Scientist: A phenylalanine sits exposed on a strand of our target, a DUF306 domain-containing protein from Alistipes.

The target sequence is: MKKIFTAAVLFAAMTACCGGAQTALEGTTWKLAEMEGIPAGAIDAGTDAFTLKFDAADTLVSGRTNCNRFFGKYEKQDGKLEFGNLGMTRMACPDMQYEDAFVRMLDEVDRYEIVGSELKLYDDKTLLAGFRAAAPEASAEAERK

The starting minibinder, 68 residues long, is: GEEYYPPDDPELREEIFEFMEESLKELSKEKGLSEVEFFERMYDRLDEYFEENGLPNPDDYIYIRPLN

Predicted starting complex, target first:
């Protein structure tokens, strides 16, 4: 009998009762799942491609495109989200148009929603991109062997 | 290509990015910095780092992408 595992769901149910059992925006590594302008093959090319991570302590966002890494400031309030200018590494690689598409998407963002472990980025009512929460660092490192 | 792109050097890019991330965290401890002040100080740190390591130009490895 697996009665103990139902008690583990207690934590998720408790957070749902307290305003949503949702993955936090900050502290989570978000991996792109879909967006217009980047084909699924490019998204799936690596676990590190097209990521976002938010750090609440200093309001910093960082991540990677298909080739370069980036960082910058962000602001959020009541579901609104705005990215500041980005510092980016400068490397030529194949398919630079996907990096450009990703960064242009970030420029257009003014809202976000989190549903479960999915992050959705919007420009007003238009869904721009969907992300999924990536595994915590320990699990991801174990799978790289 | 040499004039349009720096040589591929993944170890150097990683080192520069790690330096940038640490600088980012240090600068972010200062409340009230405007975004312009933040990036100006970041570039001051990058200029010093590049000079100390004999690198020619931060703009060959890093740039600011404006978002509006």
């Amino acid at each position: 009998m697996k009665k103990i595992f139902t008690a583990a769901v207690l934590f998720a149910a408790m957070t749902a009762c307290c305003g949503g059992a949702q993955t936090a925006l900050e502290g989570t590594t978000w991996k792109l799942a879909e967006m217009e302008g980047i084909p699924a093959g490019a998204i799936d090319a690596g676990t590190d491609a097209f990521t976002l991570k938010f750090d609440a302590a200093d309001t910093l966002v960082s991540g990677r495109t298909n080739c370069n890494r980036f960082f910058g400031k962000y602001e959020k309030q009541d579901g609104k989200l705005e990215f500041g200018n980005l510092g980016m590494t400068r490397m030529a690689c194949p398919d630079m148009q996907y990096e450009d598409a990703f960064v242009r998407m970030l420029d257009e963002v003014d809202r976000y929603e989190i549903v479960g472990s999915e992050l959705k980025l919007y420009d007003d009512k238009t869904l721009l991109a969907g992300f999924r929460a990536a595994a915590p660092e320990a699990s991801a490192e174990a799978e790289r062997k | 290509g040499e004039e349009y792109y720096p040589p591929d050097d993944p170890e150097l890019r990683e080192e520069i990015f790690e330096f940038m991330e640490e600088s980012l965290k240090e600068l972010s401890k200062e409340k009230g910095l405007s975004e312009v002040e933040f990036f100006e100080r970041m570039y001051d740190r990058l200029d010093e780092y590049f000079e100390e390591n004999g690198l020619p130009n931060p703009d060959d490895y890093i740039y600011i992408r404006p978002l509006n």

How does the binder meet that ring?

Colleague: That is target F71, covered by binder M20 and L24 from the first helix and M42 from the second. Nearby, a binder strand and the loop before it pair with the backbone of target L86, M88 and R90. All structures and outcomes here are predictions, not measurements.

Scientist: What does L24→A + M42→F do in the binder?

Colleague: It ranks about level with the parent sequence, meaning the best design so far, and is not kept. Alanine still touches target L60 and F71, and phenylalanine replaces methionine against F71, so the patch appears to tolerate some resizing.

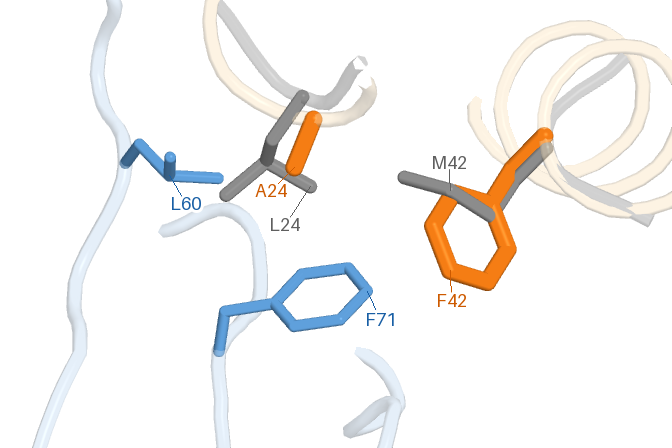
L24→A + M42→F is shown by target L60 and F71, with old side chains gray, new ones orange and target residues blue. The close-ups each come from a single predicted structure, whose polar contacts are dashed; the description keeps to bonds found in a majority of the models.

Scientist: And F38→V + I62→Q + P66→T?

Colleague: That variant ranks lower, and the binder cannot be placed reliably. Strand residue I62 originally rests on target M88 and T89, while binder F38 and P66 only graze the target. Losing hydrophobic bulk may matter, but no one mutation can be blamed.

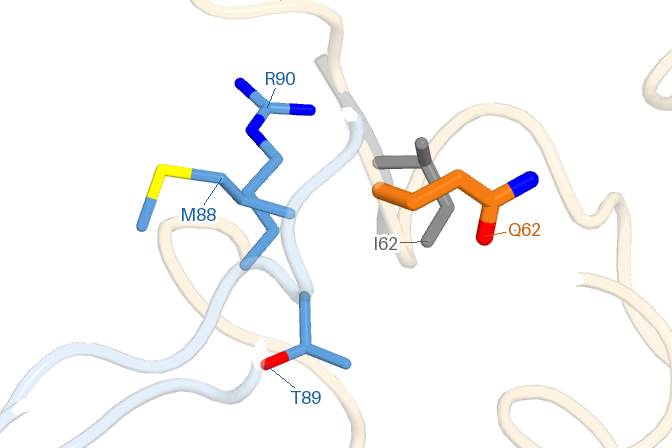
I62→Q is shown with target M88, T89 and R90.

Scientist: What about S28→A + F39→Y, one in each helix?

Colleague: The rank hardly moves, so the parent sequence stays. Tyrosine adds hydrogen bonds to the backbone of target N85 and G87 and trades target L86 for F71. Binder positions 24 and 28 both lose target L60, perhaps offsetting those bonds.

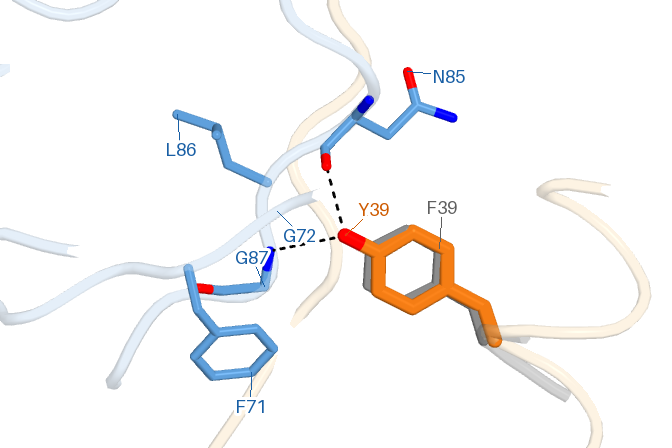
F39→Y is shown among target F71, N85, L86 and G87.

Scientist: How does Y4→V + E35→L fare?

Colleague: It roughly ties and is set aside. In the second helix, leucine gives up glutamate's hydrogen bonds to target N85 but lies against target F71, N85 and L86, so hydrophobic contact may compensate. Binder position 4 has no lasting contact either way.

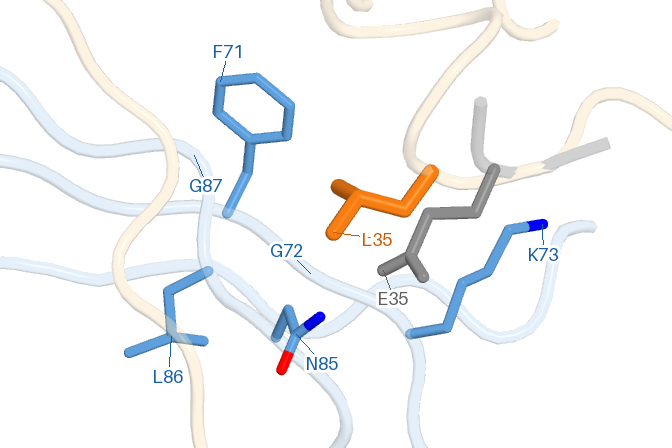
E35→L is shown near target F71, N85 and L86, with the old binder overlaid on the new pose.

Scientist: And E35→H + R65→A?

Colleague: This pair ranks lower. Histidine loses the bonds to target N85. On the binder strand, alanine keeps the backbone pairing with target L86 but loses arginine's salt bridge to target D100 and its contact with V103. Either mutation could be responsible.

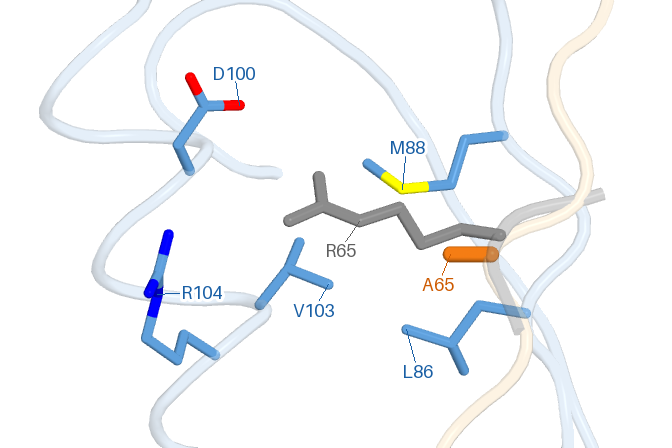
R65→A is shown with target L86, M88, D100 and V103.

Scientist: Where does Y5→V + Y63→T land?

Colleague: About even, leaving the parent sequence in place. Valine lets go of target A92. Threonine loses the ring's packing against target M88 and R90 but preserves the backbone bond to M88, suggesting the ring is dispensable.

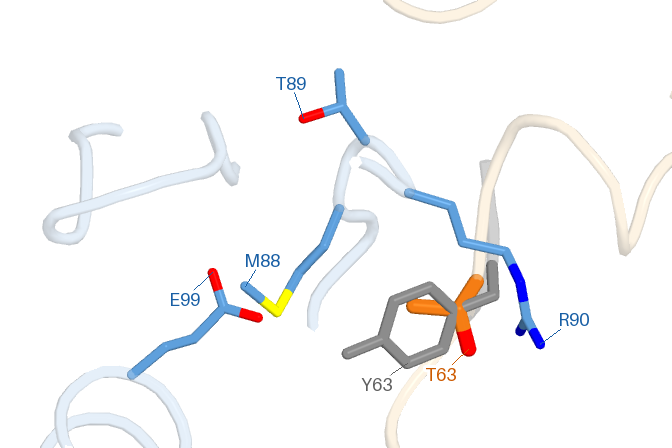
Y63→T is shown beside target M88 and R90.

Scientist: What happens with F39→Q + D59→A?

Colleague: It ranks lower. Glutamine exchanges packing against target N85 and L86 for a hydrogen bond to N85, while binder E35 loses its own bonds there. The loop alanine retains the backbone bond to target R90, so I suspect position 39, though it is not isolated.

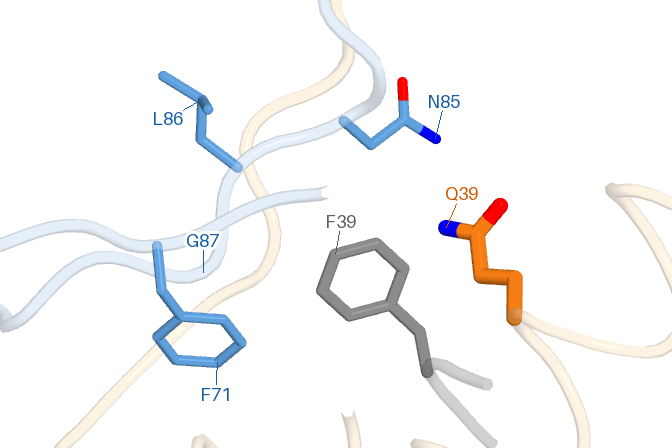
F39→Q is shown with target F71, N85 and L86.

Scientist: And E35→D + D59→S + P66→A?

Colleague: Lower than the parent sequence. Aspartate keeps the charge but seems too short to reach target G84 and N85. The loop mutations change little: position 59 still bonds to target R90, and 66 still brushes target N85.

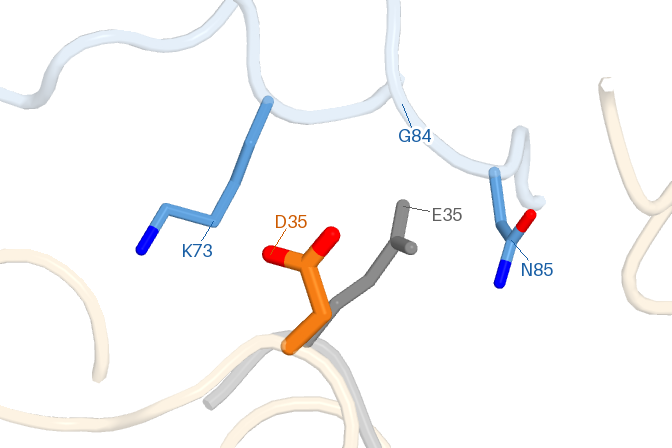
E35→D is shown near target K73, G84 and N85.

Scientist: How about S28→K + E35→Q?

Colleague: The variant ranks lower, despite a new salt bridge from lysine to target D55. Glutamine touches target N85 without glutamate's hydrogen bonds, a loss that may outweigh the bridge.

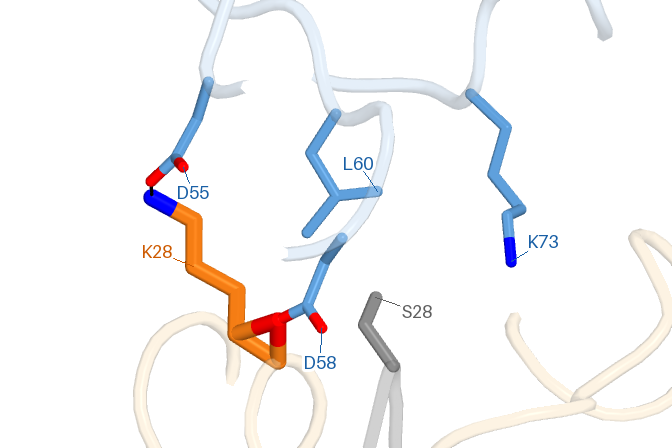
S28→K is shown with target D55, D58 and L60.

Scientist: What comes of E21→M + I62→V?

Colleague: It ranks higher and becomes the parent sequence. In the first helix, a glutamate with no stable contact gives way to a methionine lying against target S62 and F71, plausibly a better cover for the ring. Valine loosens the strand's contact with target M88 and T89, while binder P6 gains a backbone bond to target A92. The contributions cannot be separated.

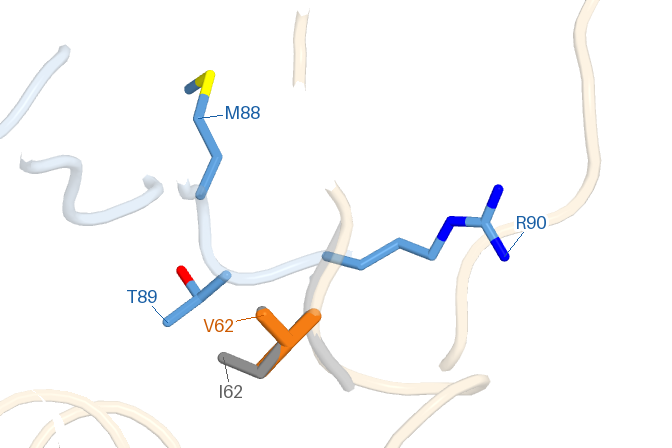
I62→V is shown alongside target M88, T89 and R90.

Scientist: From there, S28→A + Y63→E?

Colleague: That ranks higher, and both mutations carry forward. Glutamate keeps the strand's backbone bond to target M88 and adds a salt bridge to target R90, while alanine picks up target L60. Pairing an acid with that arginine is a reasonable explanation, though alanine may contribute.

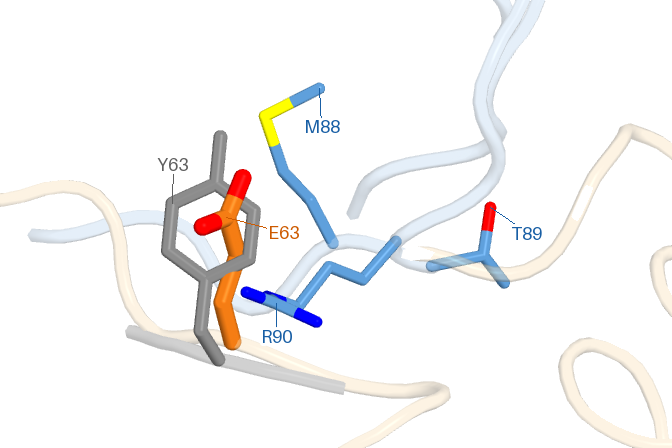
Y63→E is shown with target M88, T89 and R90.

Scientist: What about R13→S + I64→V?

Colleague: The pair ranks lower. From the first helix, arginine lies along target R69, T89 and M91 and bonds to the backbone of target C67; serine keeps only M91. Strand position 64 stays marginal, so the shortened reach at 13 may be costly in this setting.

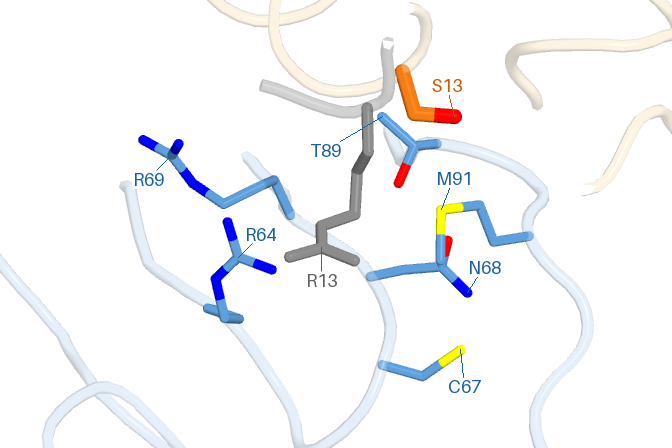
R13→S is shown with target C67, R69, T89 and M91.

Scientist: And R13→S + P66→K?

Colleague: This too ranks lower. Serine sheds the same contacts, and lysine, like proline, merely skims target N85. In both serine variants, binder Y4 and Y5 also lose contact with target R90, which could be part of the cost.

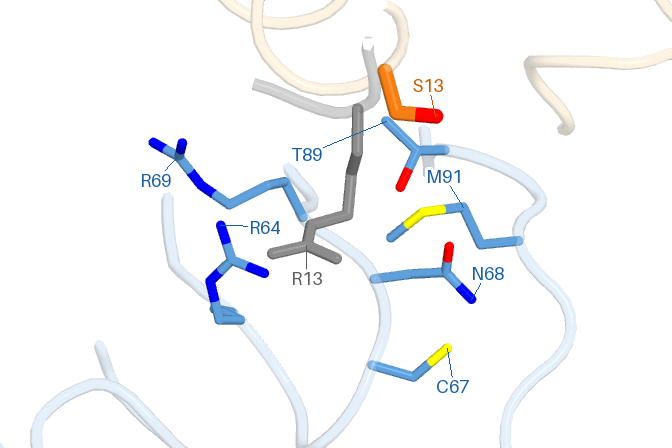
R13→S is shown near target R64, C67, R69 and M91.

Scientist: How does M42→F + P66→K do?

Colleague: It ranks higher, giving a new parent sequence. The contacts do not explain why: position 42 loses its steady hold on target F71, and lysine hardly meets target N85. Elsewhere, binder F17 gains target T89 and binder V36 gains target L60, but other contacts disappear.

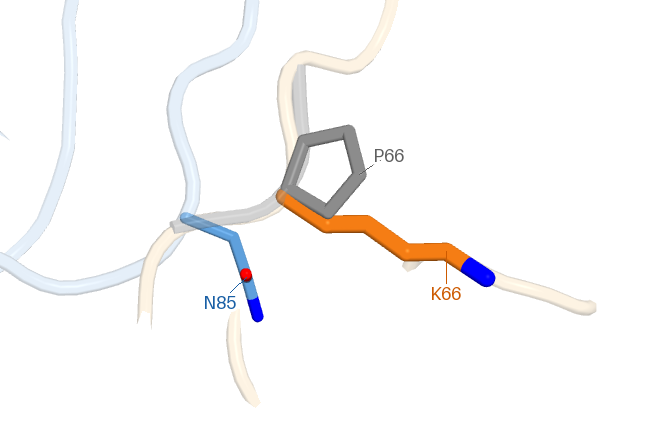
P66→K is shown beside target N85.

Scientist: What of D8→N + Y49→W + I64→V?

Colleague: Together they rank lower. In the binder's early loop, asparagine touches target M91 but loses aspartate's backbone bond to target A92 and contact with C93. Positions 49 and 64 make little or no target contact before or after, although they could affect the binder's fold.

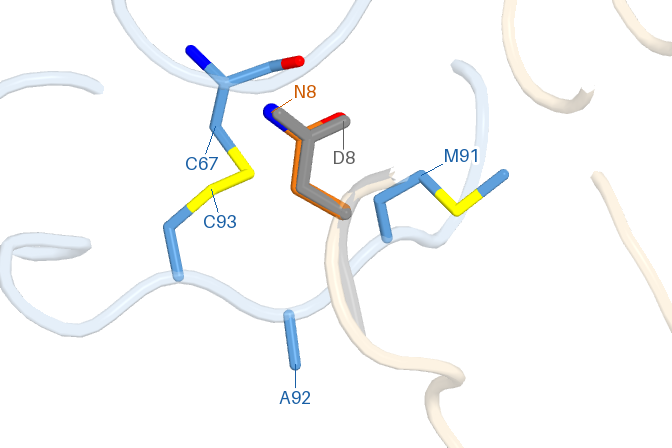
D8→N is shown with target M91, A92 and C93.

Scientist: And D8→N + R13→S + L24→A?

Colleague: This variant ranks higher and is kept. Asparagine hydrogen-bonds to the backbone of target A92, serine retains only target M91, and alanine still touches target F71. Binder M20 gains target G87 and M88, and binder M21 regains target S62. Since D8→N and R13→S also appear in lower-ranking variants, their effects seem to depend on context; perhaps shrinking both 13 and 24 lets the helix settle differently.

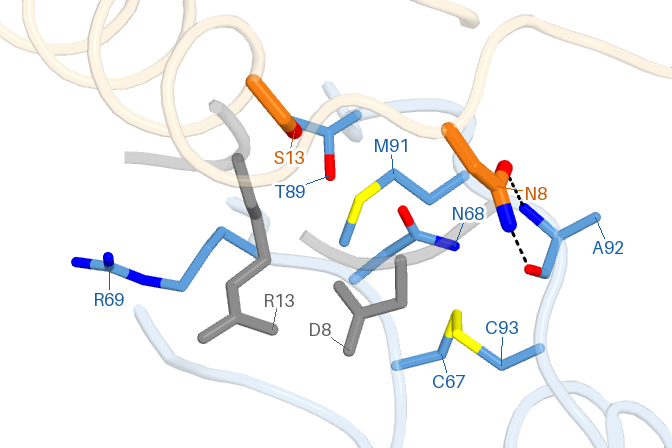
R13→S + D8→N is shown with target R69, T89, M91 and A92.

Scientist: Which design is best overall?

Colleague: That one, which ranks far higher than the start. It carries D8→N + R13→S + E21→M + L24→A + S28→A + M42→F + I62→V + Y63→E + P66→K, and its interface is predicted with confidence.

Its sequence is: GEEYYPPNDPELSEEIFEFMMESAKELAKEKGLSEVEFFERFYDRLDEYFEENGLPNPDDYVEIRKLN

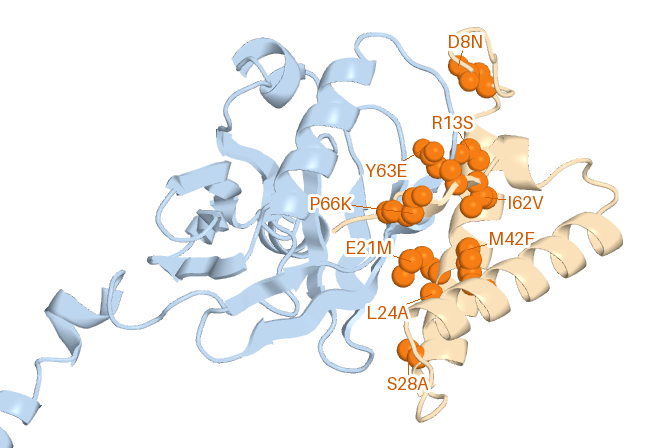
The final complex is shown with the target pale blue, the binder pale orange and side chains that differ from the start as orange spheres.

Scientist: So what does this target want from a binder?

Colleague: The predictions favor a hydrophobic cover over target F71, supplied in the final binder by M20, M21, A24, F38, F39 and F42. Next to it, binder F17 lies against target R69, F70 and T89, and binder E14 forms a salt bridge with R69.

They also favor backbone pairing from binder positions 61, 63 and 65 to target R90, M88 and L86, with complementary charges alongside: an acid at 63 for target R90 and an arginine at 65 for target D100. Binder L67 extends the packing to target L86 and L106. At binder position 35, glutamate's hydrogen bonding to target N85 or leucine's packing appears acceptable.

Avoid histidine, aspartate or glutamine at binder position 35, glutamine at 39 or 62, and alanine at 65, remembering that each ranks lower in company with other mutations. Judge a small residue at 13 together with the rest of the sequence, and do not assume that an extra salt bridge or hydrogen bond improves predicted binding.